# Designing a minibinder against RlpA

The target is RlpA, an endolytic peptidoglycan transglycosylase from Pseudomonadota that cuts cell-wall glycans.

Target sequence: MWRFLGACALFSLLAGCASEGIIDPHGYNATGGASYYGARHQGKRTASGERFDQNSLTAAHRQLPFGTRVQVTNLDNDRKVVVRINDRGPHTRGRLIDVSRAAAEQLGMLRSGTAQVRVQALDD

Starting binder, 92 residues: SSNMSEEEKEELRKLLERIAPKLRKTIEEIFKEKKSEEAKKLFKEYQDELQYALDENDEYEFYHIIHDLKEYAEEHGQKEEIKKLEKLLKEL

The site spans target Y36 to R40, K44, T92, R95, R101 and L110 to G113, mixing loops with parts of helices and strands. All structures and binding effects here are computed; none is measured. Each variant is made from, and compared with, the current lead, the best design so far. Substitutions are always in the binder.

## 1. Positions 61 and 64

In helix 3, E61 pairs with target R101 and hydrogen-bonds to A39's backbone, while H64 lies against target Y36 to G38. Would E to W at position 61 with H to S at position 64 mature affinity?

Yes, predicted affinity improves, making this the current lead. W61 packs against target G38, A39, Q54 and R101, while S64 touches only Y36. The broad ring may outweigh the lost polar bonds.

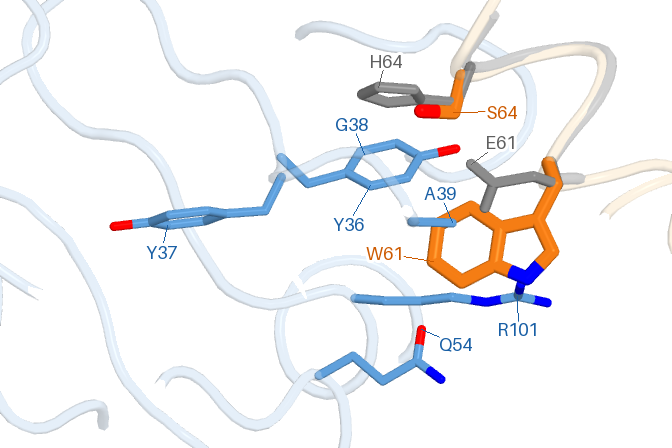
Substitutions at 61 and 64 near target Y36, A39 and R101, with old side chains gray, new ones orange and target residues blue. Throughout, dashed lines are the polar contacts of just the one model drawn; the discussion ignores those that don't recur across predictions.

## 2. Positions 51, 68 and 87

Binder Q51 and K87 make no lasting target contact, and D68 grazes target R40. Does Q to E at position 51, D to E at 68 and K to E at 87 give tighter binding?

No, predicted binding is much weaker. E68 bonds to target R40 and G38, but binder E45 and E49 lose contacts. No single cause is clear.

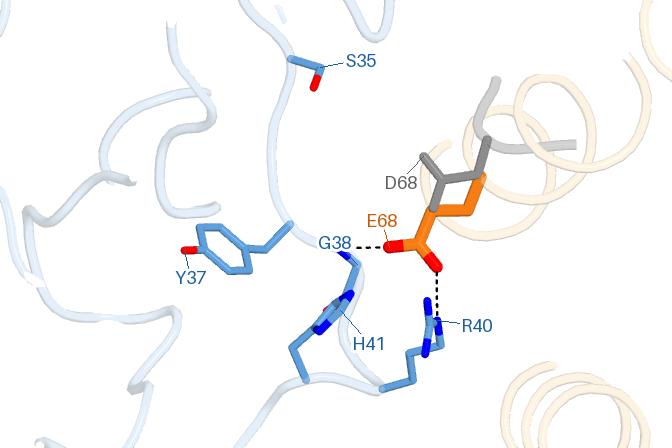
D to E at position 68, near target G38 and R40.

## 3. Positions 58 and 71

Loop residue D58 pairs with target R101; E71, in helix 3, bonds to target T92 and R95. Does binding rise after D to E at position 58 and E to H at 71?

No, predicted binding falls sharply, with no reliable pose. Losing the negative charge beside R95 may contribute, as may lengthening residue 58.

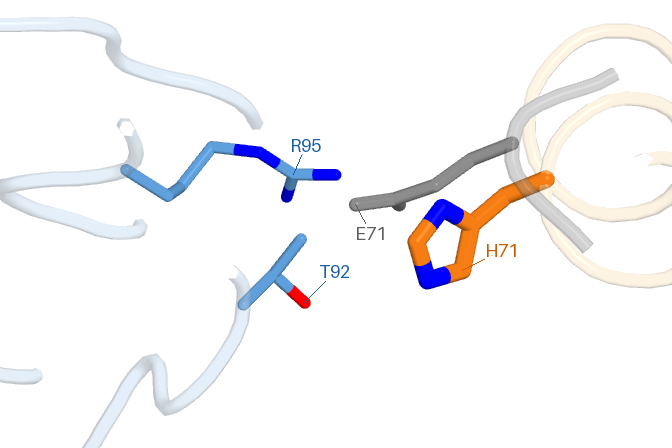
E to H at position 71, near target T92 and R95.

## 4. Position 64

Binder S64 touches only target Y36. Might S to H at position 64 bind more poorly?

No, it should bind better, and it becomes the current lead. H64 again hydrogen-bonds to the backbone of target Y36 and G38 and covers Y36 to G38. That fit apparently outweighs contacts lost by binder Y46 and E49, and suggests W61 drove the first gain.

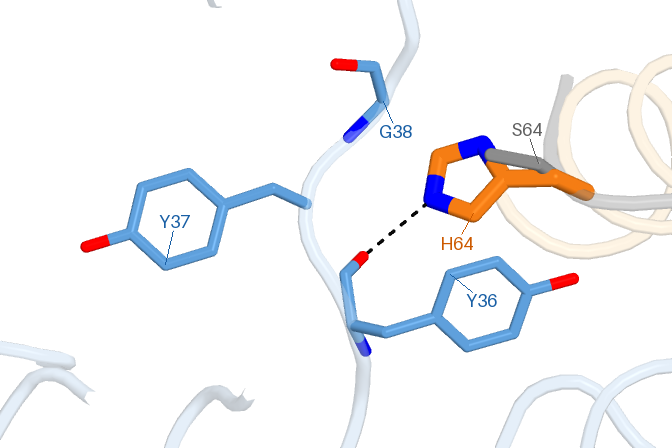
S to H at position 64, near target Y36, Y37 and G38.

## 5. Positions 45, 49 and 61

In helix 2, E45 pairs with target R40 and K44, and E49 with R40; W61 covers target A39 and nearby residues. Would E to W at position 45, E to L at 49 and W to V at 61 mature affinity?

No, predicted affinity erodes badly, and the pose is uncertain. Removing two acids from a positive patch is a plausible cause.

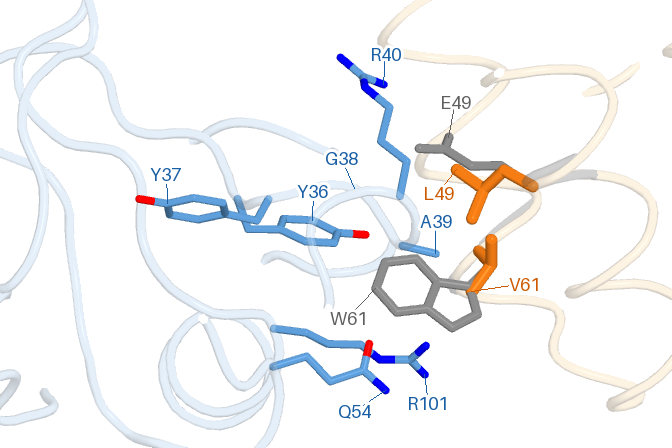
Substitutions at 49 and 61, overlaid on the earlier pose near target A39, R40 and R101.

## 6. Positions 58, 60 and 63

Binder D58 pairs with target R101. In helix 3, Y60 rests on target L110 and R111, and Y63 on R111. Does D to E at position 58, Y to Q at 60 and Y to K at 63 tighten binding?

No, modelled binding is far weaker, without a dependable pose. Two packing rings disappear, and K63 may repel R111.

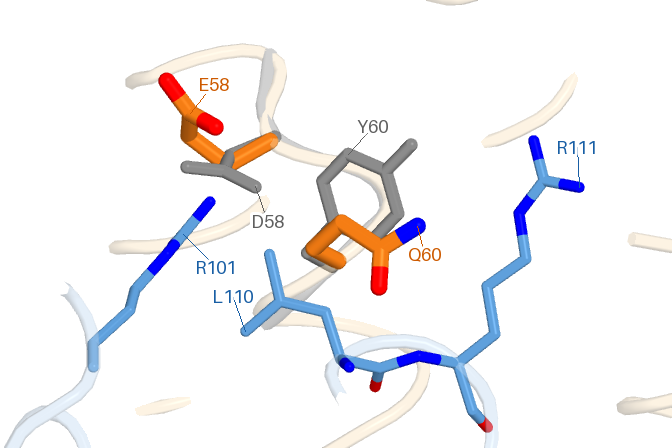
Substitutions at 58 and 60, overlaid on the earlier pose near target R101, L110 and R111.

## 7. Positions 60 and 68

Binder Y60 contacts target L110 and R111, and D68 pairs with target R40. Does binding rise after Y to E at position 60 and D to E at 68?

No, predicted binding drops steeply. E68 keeps the R40 salt bridge. E60 still touches L110 and gains a bridge to R101, which seems poor compensation for leaving R111.

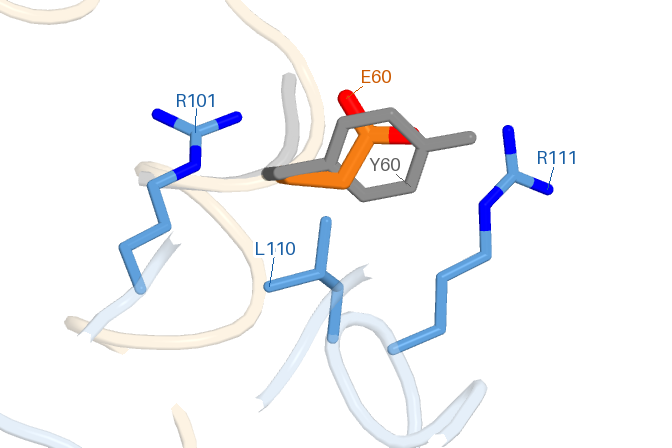
Y to E at position 60, near target R101, L110 and R111.

## 8. Position 60

Binder Y60 lies against target L110 and R111. Might Y to E at position 60 alone bind more poorly?

Yes, much poorer binding is expected, and no trustworthy pose emerges. An aromatic ring probably suits leucine and arginine's long stem better than a small charged group does.

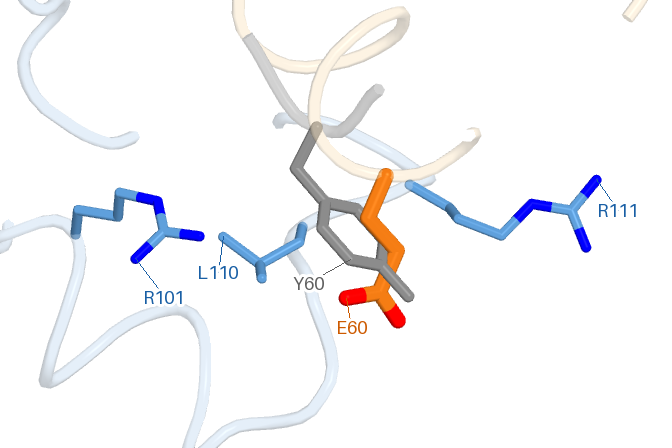
Y to E at position 60, beside target L110 and R111.

## 9. Positions 45 and 52

Binder E45 pairs with target R40 and K44, while Y52, also in helix 2, rests on target A39. Would E to K at position 45 with Y to A at 52 mature affinity?

No, predicted affinity erodes severely, leaving the pose unresolved. K45 may be repelled, and alanine offers little packing surface.

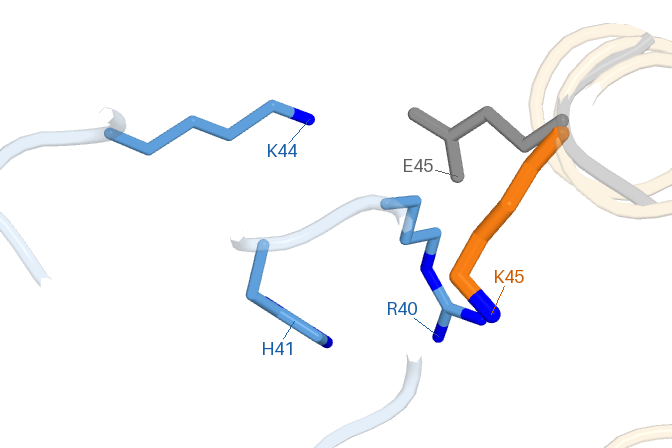
E to K at position 45, overlaid on the earlier pose near target R40 and K44.

## 10. Positions 45 and 60

Binder E45 bridges target R40 and K44, and Y60 covers target L110 and R111. Does E to M at position 45 with Y to N at 60 bind more tightly?

No, computed binding is far weaker, with no credible pose. Losing either the charge or the ring could be responsible.

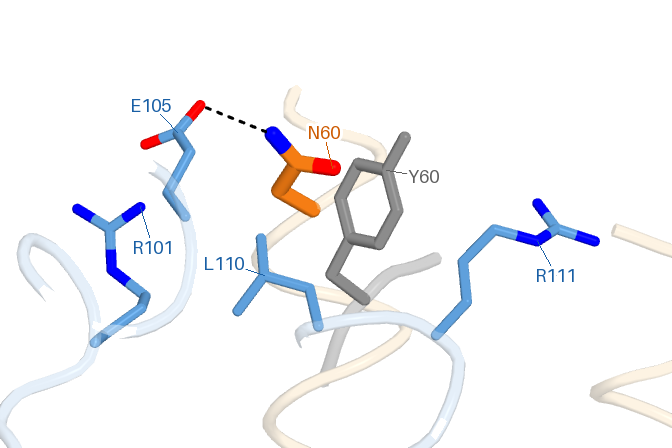
Y to N at position 60, near target L110 and R111.

## 11. Positions 45, 46 and 52

Binder E45 pairs with target R40 and K44, Y46 brushes R40, and Y52 touches target A39. Does binding rise after E to K at position 45 and Y to F at both 46 and 52?

No, predicted binding falls, and the binder sits differently. K45 and F46 make no lasting contact, while F52 meets R40. Charge reversal may displace helix 2.

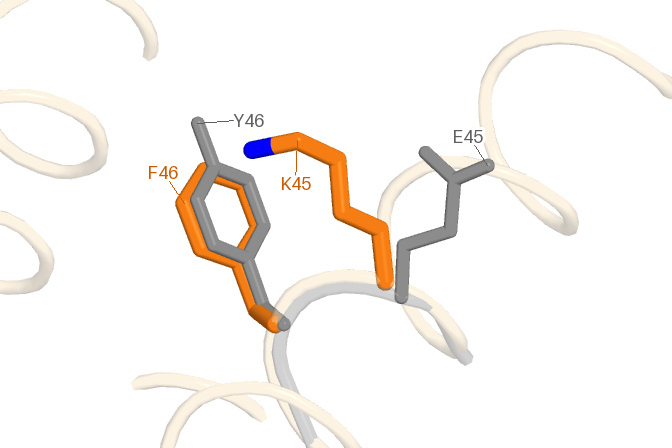
Substitutions at 45 and 46, with the old binder overlaid on the new pose and no target residue close enough to draw.

## 12. Position 49

Binder E49 touches target A39 and bonds to both the backbone and side chain of R40. Might E to W at position 49 bind more poorly?

Yes, far poorer binding is expected, and the pose is unreliable. Tryptophan cannot form the salt bridge and may crowd the site.

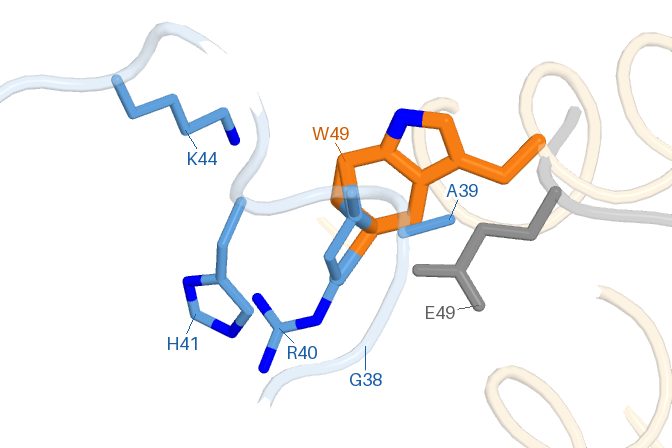
E to W at position 49, near target A39 and R40.

## 13. Positions 56, 61 and 68

Binder E56 has no stable target contact, W61 covers target G38, A39, Q54 and R101, and D68 pairs with target R40. Would E to R at position 56, W to E at 61 and D to E at 68 mature affinity?

No, predicted affinity stays about flat, so the current lead stands. R56 finds no steady partner, and E68 holds R40. E61 regains its bonds to A39 and R101, perhaps offsetting the lost ring.

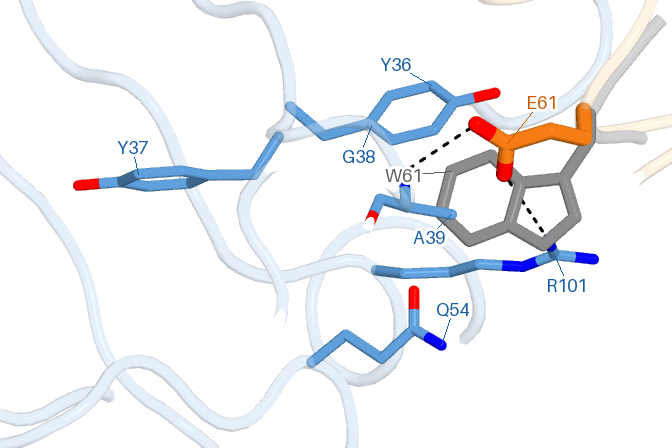
W to E at position 61, near target G38, A39 and R101.

## 14. Positions 49 and 68

Binder E49 and D68 both pair with target R40. Does E to D at position 49 with D to F at 68 tighten binding?

No, predicted binding is much weaker, with no convincing pose. The shorter D49 may not reach R40, and F68 has no charge to offer it.

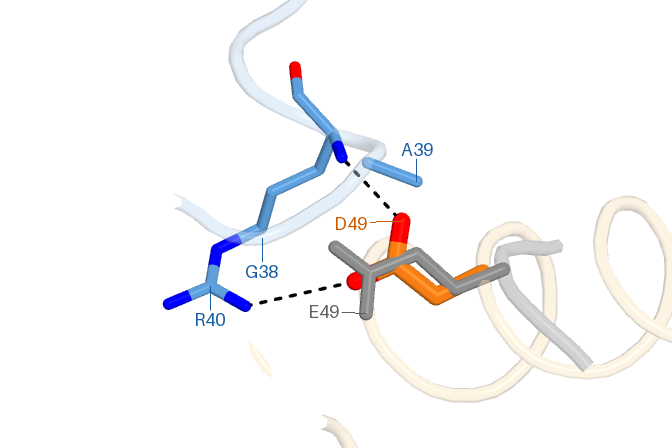
E to D at position 49, near target A39 and R40.

## 15. Position 68

Binder D68, in helix 3, pairs with target R40. Does binding rise after D to E at position 68 alone?

No, predicted binding stays about level, and the current lead is unchanged. E68 makes the same salt bridge, so either length seems acceptable. The large losses in variants 2 and 7 therefore probably stem from their other substitutions.

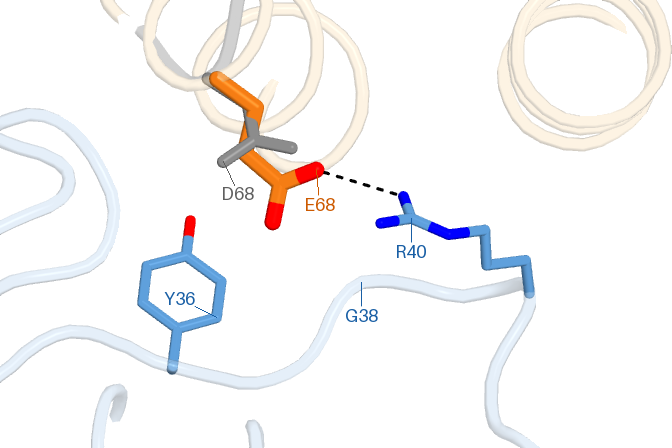
D to E at position 68, near target Y36, G38 and R40.

## 16. Position 49

Binder E49 lies against target A39 and pairs with R40. Might E to Y at position 49 bind more poorly?

Yes, much poorer binding is expected. Y49 contacts target G38 and A39 but leaves R40, while binder E45 loses its bridge to K44 and D68 its bridge to R40. E49 thus appears to anchor a wider charged network.

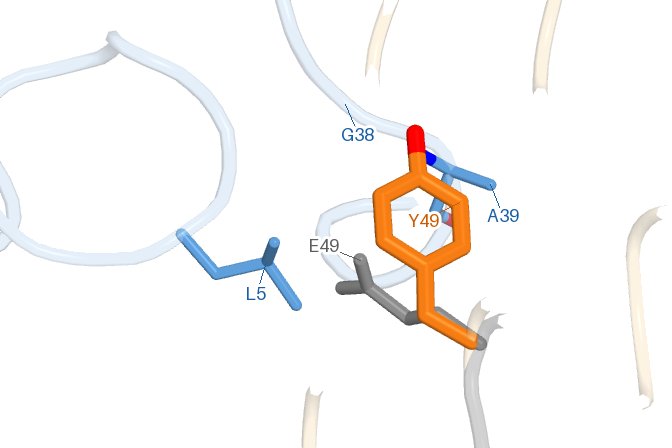
E to Y at position 49 near target G38 and A39, with the old binder overlaid on the new pose.

## 17. Positions 46, 61 and 68

Binder Y46 grazes target R40, W61 covers target A39 and nearby residues, and D68 pairs with R40. Would Y to L at position 46, W to E at 61 and D to E at 68 mature affinity?

Yes, predicted affinity improves, and this becomes the current lead. E61 bonds to target A39 and R101, and E68 to R40. Comparison with variant 13 points toward L46, but it is never tested alone and only skims R40, so contacts leave the gain unexplained.

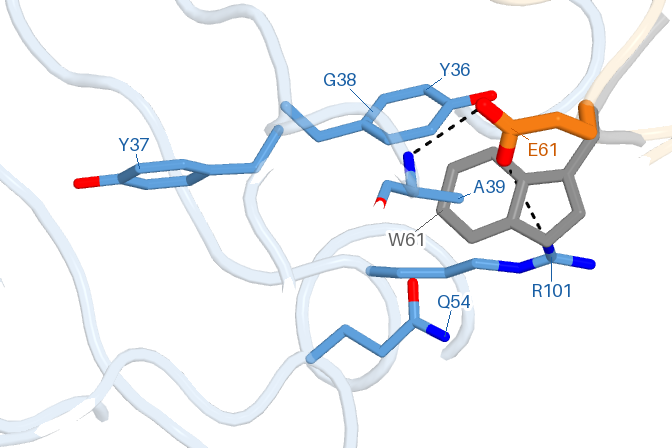
W to E at position 61, beside target A39 and R101.

## What this target wants

Variant 17 is the best overall, with a confidently modelled interface and predicted binding far better than the start's. Positions 61 and 64 have reverted, leaving only L46 and E68 changed.

Final binder: SSNMSEEEKEELRKLLERIAPKLRKTIEEIFKEKKSEEAKKLFKELQDELQYALDENDEYEFYHIIHELKEYAEEHGQKEEIKKLEKLLKEL

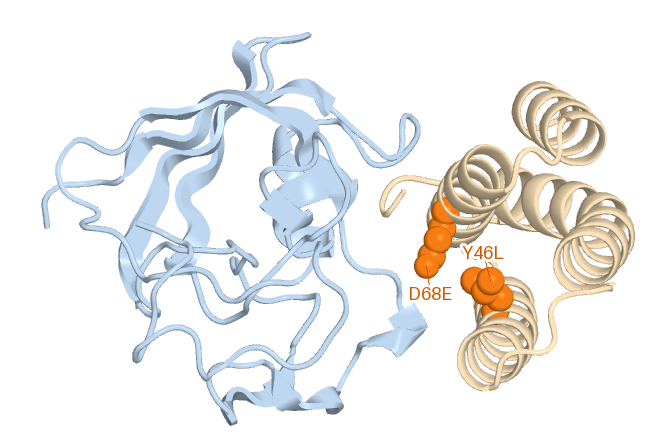
The final complex, with the target pale blue, the binder pale orange and side chains that differ from the start as orange spheres.

The predictions favor acids facing the target's positive residues. Binder E45, E49 and E68 surround target R40, with E45 also reaching K44. Binder D58 and E61 meet target R101, E59 meets R111, and E71 meets R95. Among the acids, the evidence is firmest for E49. Position 68 accepts D or E, and position 61 accommodates W as well as E.

They also favor rings against the target: binder H64 bonding to the backbone of Y36 and G38, and Y60 on L110 and R111. Binder Y52 on target A39, Y63 on R111 and H67 along R111 to G113 complete the interface, though none is tested alone.

The predictions argue against aromatics at 49, serine at 64 and smaller polar residues at 60. Removing the acid at 45 or 71 also looks unfavorable, although those substitutions always come with others.